# Mutating a nanobody against bacterial ribosomal protein bL21

Target, the large ribosomal subunit protein bL21: MEVYAIVDVGGHQLKIAPNSVLRVPRMSNEVGDAVGLDRVLILSNGKSVEVGKPYIEGKRLQAEVVRHGKEKKIVIFKKKRRKNYRRKKGHRQPFTEIRILDFPS

Starting nanobody, numbered sequentially rather than by an antibody scheme: QVQLVESGGGLVQPGGSLRLSCAASGSTSGISSMGWYRQAPGEQRESVASMRSDGLAYYADSVKGRFTISRDNAKNTVALQMNSLKPEDTAVYYCHAASKSGKRSRTYWGQGTQVTVSS

Predicted structure:
Amino acid sequence: MEVYAIVDVGGHQLKIAPNSVLRVPRMSNEVGDAVGLDRVLILSNGKSVEVGKPYIEGKRLQAEVVRHGKEKKIVIFKKKRRKNYRRKKGHRQPFTEIRILDFPS
Amino acid sequence: QVQLVESGGGLVQPGGSLRLSCAASGSTSGISSMGWYRQAPGEQRESVASMRSDGLAYYADSVKGRFTISRDNAKNTVALQMNSLKPEDTAVYYCHAASKSGKRSRTYWGQGTQVTVSS
Repeated sequence: MEVYAIVDVGGHQLKIAPNSVLRVPRMSNEVGDAVGLDRVLILSNGKSVEVGKPYIEGKRLQAEVVRHGKEKKIVIFKKKRRKNYRRKKGHRQPFTEIRILDFPS
Repeated sequence: QVQLVESGGGLVQPGGSLRLSCAASGSTSGISSMGWYRQAPGEQRESVASMRSDGLAYYADSVKGRFTISRDNAKNTVALQMNSLKPEDTAVYYCHAASKSGKRSRTYWGQGTQVTVSS
């Protein structure tokens, strides 16, 4: 049976597994810190599946912060576009990458 | 309480190899992950590699294919084989462990070992 969870992070629902790395909105935690995800919608521990209403009470996934960064600015070149197309100002969204460790039993 | 003792750092030429080792002692049954982070002067600390208790490993993109993490279950040790070393790998390498204590995760750090890669 598959081990996975569905979590809500920053308003987005994500399917994750142990050892997954996911990008989340920038957190204040330092690299190497332990963090938790407590908005768990679905949790499969390999034997059974638990479904929340909308979140499972008392469930928290263990993770650790592996790095912080910002999304790269994307420069889009269109030879058919007029002069302003190359002036696209990108917002570089800050993010944190976390690695999933333990699922709760 | 978990104590981490690391070894194996040193000075090596580009393209060389080093092997780091780290042993955990104390209340080791709760350790969910062991591995290494590194920090160069003036840089943010970054993850290098880590291994969950079930053997699944994580590697930073910058070290994939060059570094190999392994565990010795009997000794509660983790090792990092570092091959094809580059000057940009120069940093203090810290052994790191994450453990679960009740509902909270805890982290532990070694004192660090210097790795210097220079021609």

All structures and binding outcomes here are a model's predictions about the interface, not measurements.

## 1. Candidate S33A, L56T

Mutating CDR1 with S33A and CDR2 with L56T greatly reduces predicted binding. In the starting nanobody, Ser33 hydrogen-bonds to target Arg99 and rests against target Leu101. Binder Leu56 lies against target Asn19 while its backbone bonds to Arg99. Alanine removes a hydroxyl and threonine shortens a nonpolar side chain, but the model cannot place this candidate reliably, so the cause is uncertain. The starting design remains the baseline, the best design so far.

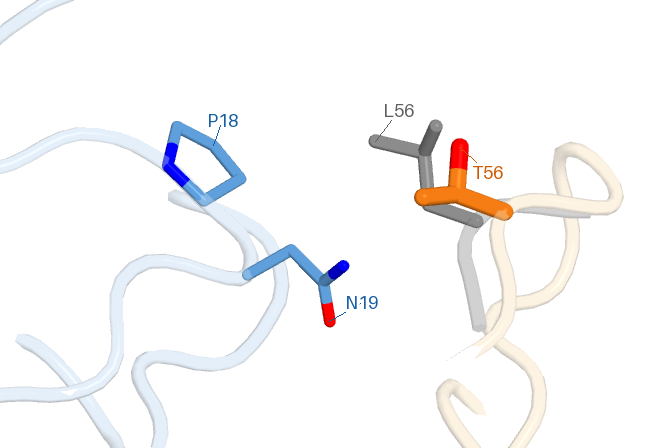
Binder L56T near target Pro18 and Asn19, with the old side chain gray, the new one orange and target residues blue. These views use one predicted model apiece and draw its polar contacts as dashes; only those that persist from model to model count as bonds in the text.

## 2. Candidate S50G, S105R

With S50G in CDR2 and S105R in CDR3, the modelled interaction gets much weaker. Glycine lacks the hydroxyl through which binder Ser50 bonds to target Arg99, and the binder's Leu56 backbone releases that arginine too. Binder Arg105 trades contact with target Gln62 for packing against target Leu101 and a salt bridge to target Asp102. The new charge pair apparently cannot cover the losses.

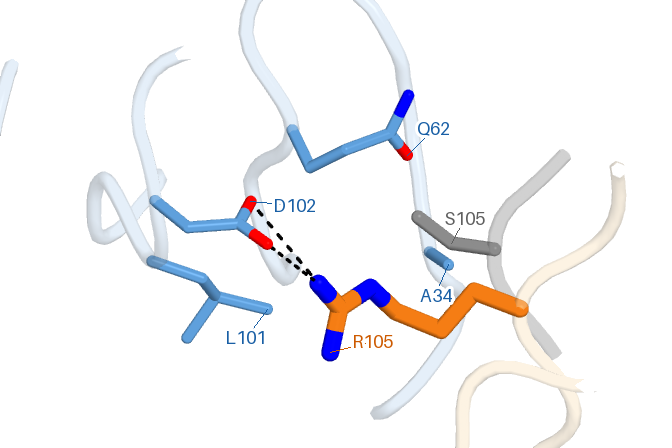
Binder S105R with target Ala34, Gln62, Leu101 and Asp102.

## 3. Candidate A98V, S105A

The CDR3 mutations A98V and S105A improve predicted binding. Binder Ala98 only grazes the target, whereas the larger Val98 settles against target Leu101. Binder Ala105 gives up serine's hydrogen bond to target Gln62, and binder His96 gains contact with target Glu64. Added hydrophobic packing plausibly outweighs the lost bond, although neither mutation is tested alone. Both enter the baseline.

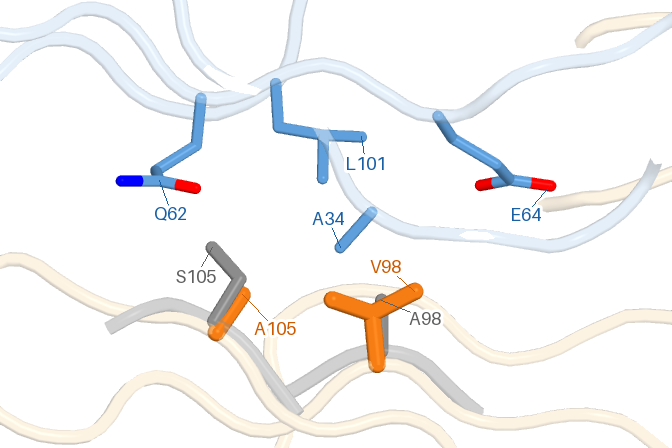
Binder A98V and S105A with target Ala34, Gln62, Glu64 and Leu101.

## 4. Candidate L56D, Y58F

Combining L56D and Y58F in CDR2 weakens the modelled interaction. Binder Asp56 hydrogen-bonds to target Asn19, but leucine's packing there and its backbone bond to target Arg99 disappear, as does the bond from binder Ala57 to Asn19. Without its hydroxyl, the binder's ring at 58 keeps target Val21 and Arg99 but loses Val66. The new polar contacts seem a poor exchange for the loop's earlier fit.

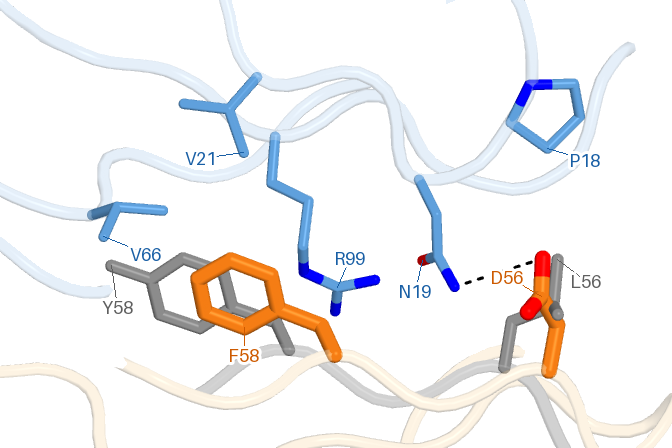
Binder L56D and Y58F with target Pro18, Asn19, Val21, Val66 and Arg99.

## 5. Candidate R52H, A105N

R52H and A105N together reduce predicted binding sharply. The baseline's Arg52 stretches across target Pro18, Asn19, Arg99 and Leu101 and forms a salt bridge with Asp102. Histidine keeps much of the packing and hydrogen-bonds to target Arg99, Ile100 and Asp102, while binder Asn105 bonds to target Gln62. The salt bridge and the binder's Leu56 backbone bond to Arg99 are lost, however. New hydrogen bonds need not be a gain, since polar groups must shed water to form them.

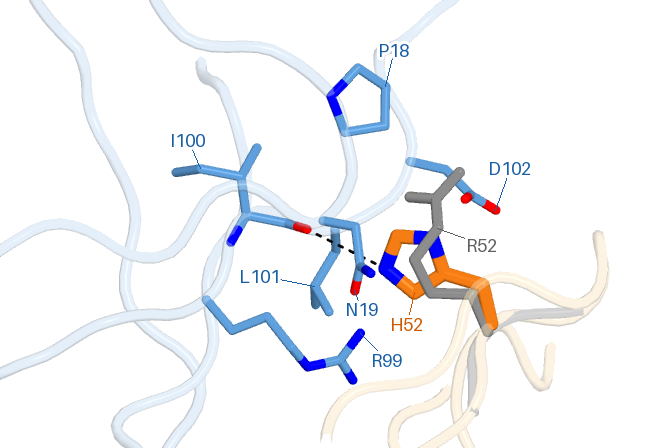
Binder R52H among target Pro18, Asn19, Arg99, Ile100, Leu101 and Asp102.

## 6. Candidate R52Y, Y58S

When R52Y is paired with Y58S, the modelled interaction becomes far weaker. Serine removes the binder ring that covers target Val21, Val66 and Arg99, and tyrosine puts a rigid, neutral ring in place of the binder's flexible Arg52. Either could spoil the fit of CDR2, but no dependable structure emerges to show how.

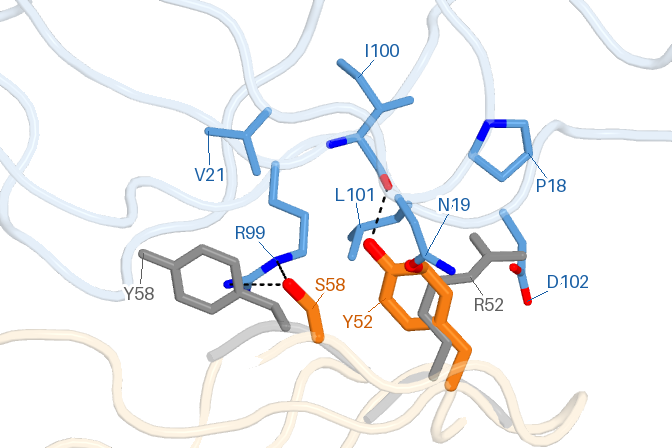
Binder R52Y and Y58S near target Pro18, Asn19, Val21, Arg99 and Leu101.

## 7. Candidate S50Y, R104S

S50Y with R104S leaves predicted binding far below the baseline. Binder Tyr50 leans on target Asn19 and Arg99 without reproducing serine's hydrogen bond. Nearby, binder Arg52 and Leu56 lose their bonds to target Leu101 and Arg99 respectively, which suggests that the ring displaces its neighbours. Binder position 104 has little contact with the target as either residue.

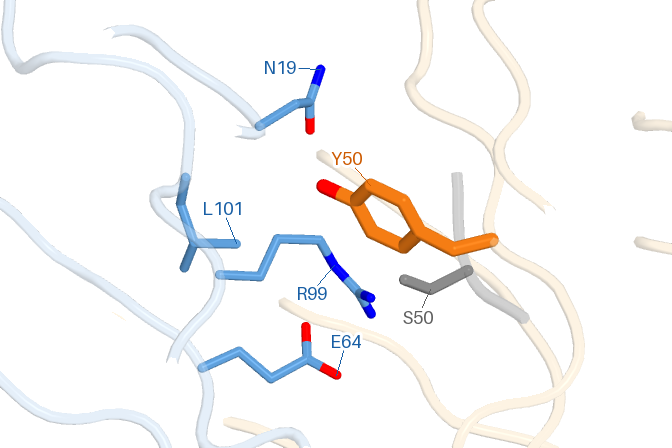
Binder S50Y with target Asn19, Glu64, Arg99 and Leu101.

## 8. Candidate M51W, K103N

This candidate carries M51W and K103N, and its predicted binding is reduced. Binder position 103 bonds to target Gln62 through its backbone, so asparagine preserves that link. Binder Met51 only brushes target Arg99, and tryptophan finds no lasting contact. Binder Ser53 gains a bond to target Asp102 while binder Leu56 loses its bond to Arg99, so position 51 may act indirectly by shaping CDR2.

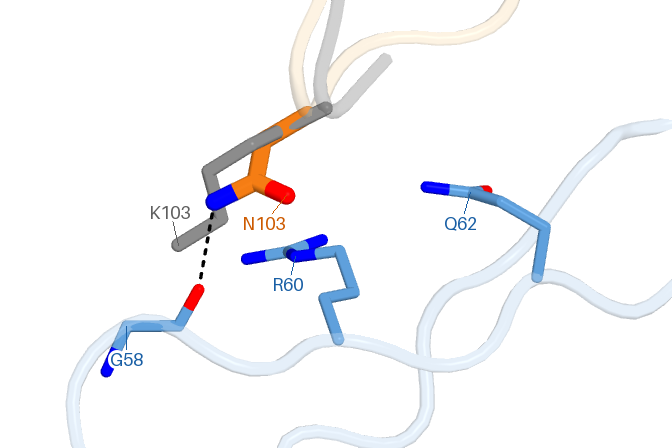
Binder K103N beside target Gly58, Arg60 and Gln62.

## 9. Candidate S50H, R52F

Introducing S50H and R52F makes the modelled interaction much weaker. The nanobody shifts on the target: its His50 now meets target Val31 and Gly32, and its Phe52 lies against target Val31, Glu64 and Val66. Binder positions 33 and 50 both let go of target Arg99, and binder Tyr37 loses its bond to Glu64. The rings may simply not fit the original arrangement.

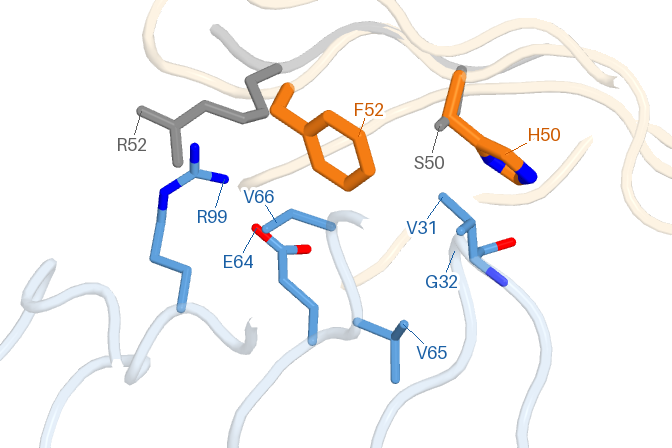
Binder S50H and R52F with target Val31, Gly32, Glu64, Val66 and Arg99, the old binder overlaid on the new pose.

## 10. Candidate S33A, S50K

S33A and S50K cause a large drop in predicted binding. Both binder serines hydrogen-bond to target Arg99 in the baseline. Alanine's side chain cannot do so, and lysine would bring a positive charge close to the positive arginine. This is chemical inference only, because the model finds no trustworthy placement for the candidate.

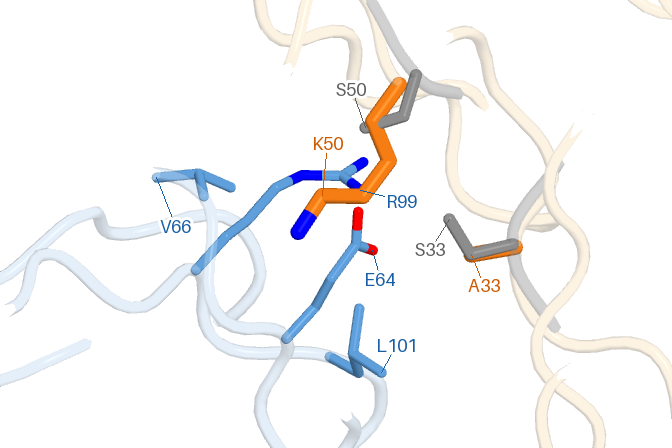
Binder S33A and S50K, overlaid on the earlier design's pose, with target Glu64, Val66, Arg99 and Leu101.

## 11. Candidate V98R, R104L

With V98R and R104L in CDR3, predicted binding falls steeply. The baseline's Val98 makes a compact nonpolar contact with target Leu101, while its Arg104 has no consistent partner. A long, charged residue at 98 is therefore the likelier problem, though the complex is too uncertain to confirm it.

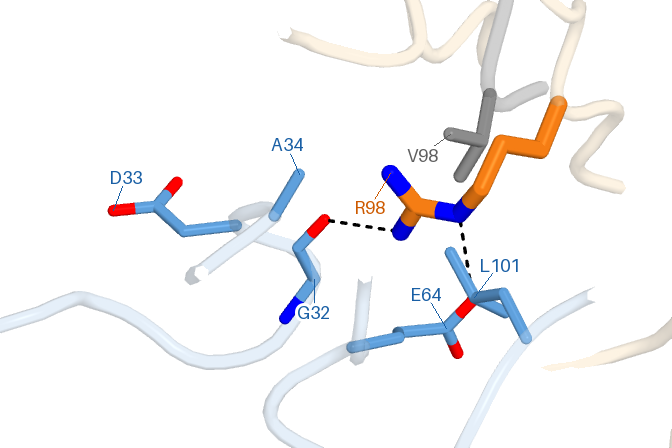
Binder V98R near target Gly32, Asp33, Ala34, Glu64 and Leu101.

## 12. Candidate S33N, M51L

The pair S33N and M51L gives a weaker modelled interaction. Binder Asn33 loses serine's bond to target Arg99 and only skims target Leu101, while binder Leu51 makes no stable contact. Binder Ser47 picks up a bond to Arg99, but binder Ser50 loses its own, and binder Arg52 loosens from target Asn19 and Leu101. Either mutation could drive this rearrangement.

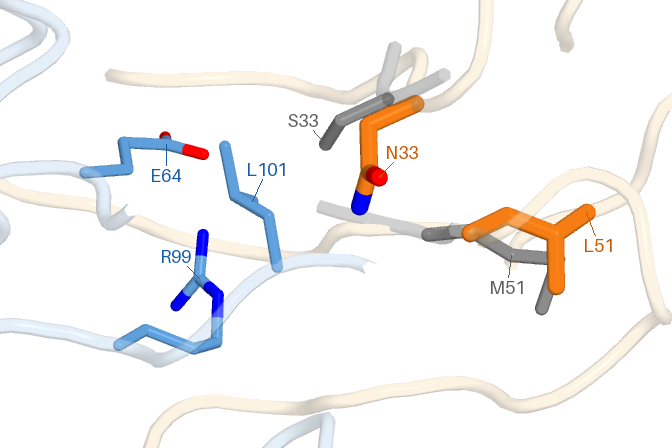
Binder S33N and M51L with target Glu64, Arg99 and Leu101.

## 13. Candidate S50L, V98P

S50L combined with V98P strongly reduces predicted binding. Leucine cannot replace the hydrogen bond from binder Ser50 to target Arg99. Proline replaces the valine that meets target Leu101, and it also removes a backbone NH and may distort CDR3. With no reliable model of the complex, both explanations remain tentative.

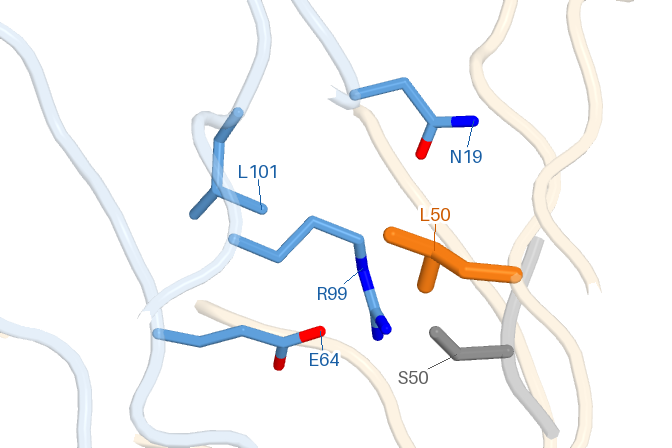
Binder S50L near target Asn19, Glu64, Arg99 and Leu101.

## 14. Candidate M51Y, A105S

After M51Y and A105S, the modelled interaction is far weaker. Binder Ser105 restores the starting hydrogen bond to target Gln62, and binder Tyr51 has no persistent target contact. Elsewhere, binder Leu56 loses its backbone bond to target Arg99 and binder Tyr58 leaves target Val66. As in candidates 8 and 12, replacing Met51 coincides with disturbed CDR2 contacts, consistent with a structural role.

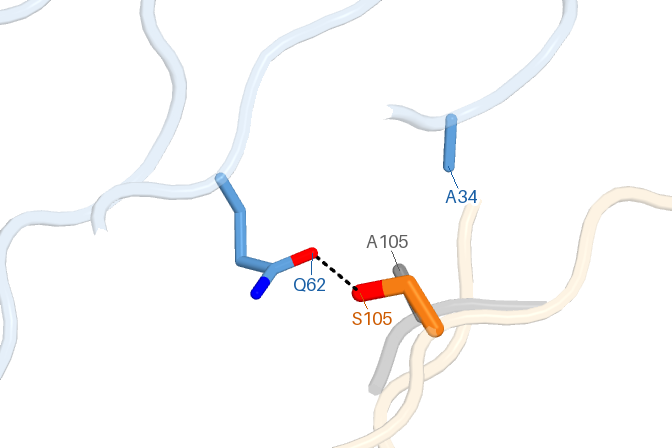
Binder A105S beside target Ala34 and Gln62.

## 15. Candidate R52L, T107V

With R52L and T107V, the modelled interaction gets stronger. Binder Leu52 retains arginine's packing against target Pro18, Asn19, Arg99 and Leu101, although the salt bridge and hydrogen bond are gone. Aliphatic packing may thus matter more here than charge. Binder Val107, shaped like threonine but nonpolar, stays against target Asp33 and Ala34. Binder Ser50 also gains a bond to target Glu64, and binder Arg45 one to the backbone of target Val31. The mutations' effects cannot be separated, and both join A98V and S105A in the baseline.

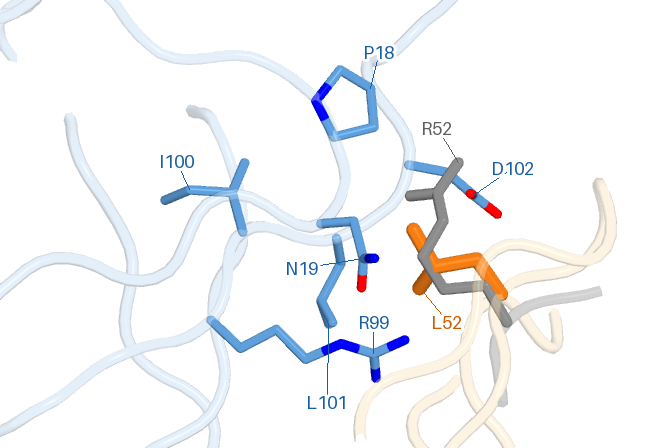
Binder R52L among target Pro18, Asn19, Arg99, Leu101 and Asp102.

## 16. Candidate S33N, S53R

Adding S33N and S53R improves predicted binding. Binder Asn33 keeps the bonds that serine makes to target Glu64 and Arg99 in this baseline, and it also reaches target Leu101. Binder Arg53 loses serine's bond to target Asp102 and finds no regular partner, so the contacts reveal no benefit from it. S33N fares differently in candidate 12, suggesting that its partner mutation or the surrounding sequence matters. Both mutations are kept.

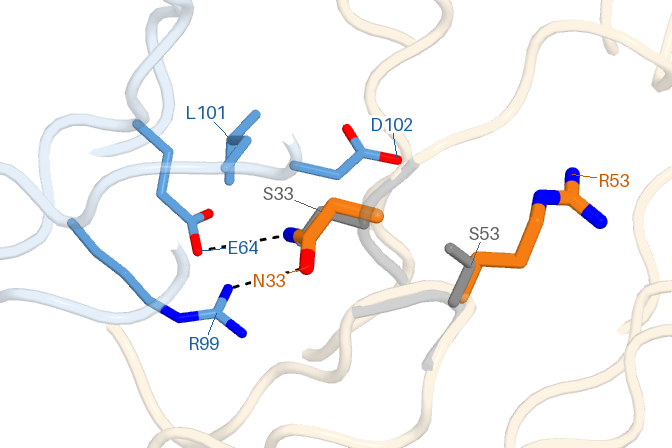
Binder S33N and S53R with target Glu64, Arg99, Leu101 and Asp102.

## The resulting design

Candidate 16 is the best overall, with predicted binding far stronger than at the start. It carries S33N, R52L, S53R, A98V, S105A and T107V.

Final sequence: QVQLVESGGGLVQPGGSLRLSCAASGSTSGISNMGWYRQAPGEQRESVASMLRDGLAYYADSVKGRFTISRDNAKNTVALQMNSLKPEDTAVYYCHAVSKSGKRARVYWGQGTQVTVSS

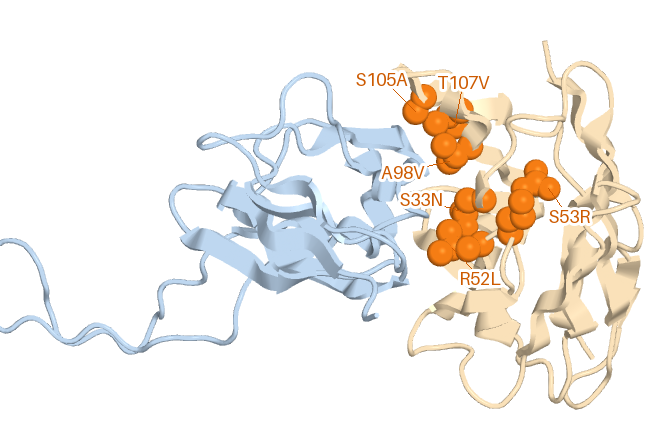
The whole final complex, with the target pale blue, the binder pale orange and side chains that differ from the start as orange spheres.

## What this target wants from a binder

The predictions favor compact polar residues facing target Arg99 and Glu64: serine at binder position 50 and serine or, in the final context, asparagine at 33. Around them, they favor nonpolar packing. Binder Leu52 and Val98 cover target Leu101, binder Leu56 meets target Pro18 and Asn19, and binder Tyr58 spans target Val21, Val66 and Arg99. Alanine suits binder position 105, and valine suits 107.

Unmutated residues complete the interface. Binder Tyr37, Arg45, His96 and Trp109 hold the target stretch from Glu30 to Gly32, with Tyr37 also bonding to target Glu64, while binder Lys100 pairs with target Asp102.

Because mutations come in pairs, the warnings are inferences. The predictions disfavor replacing binder Ser50, Met51, Leu56 or Tyr58, and placing alanine at 33, a ring at 52, or arginine or proline at 98. Above all, they favor adding packing while preserving the hydrogen bonds to target Arg99, including the one from the binder's Leu56 backbone.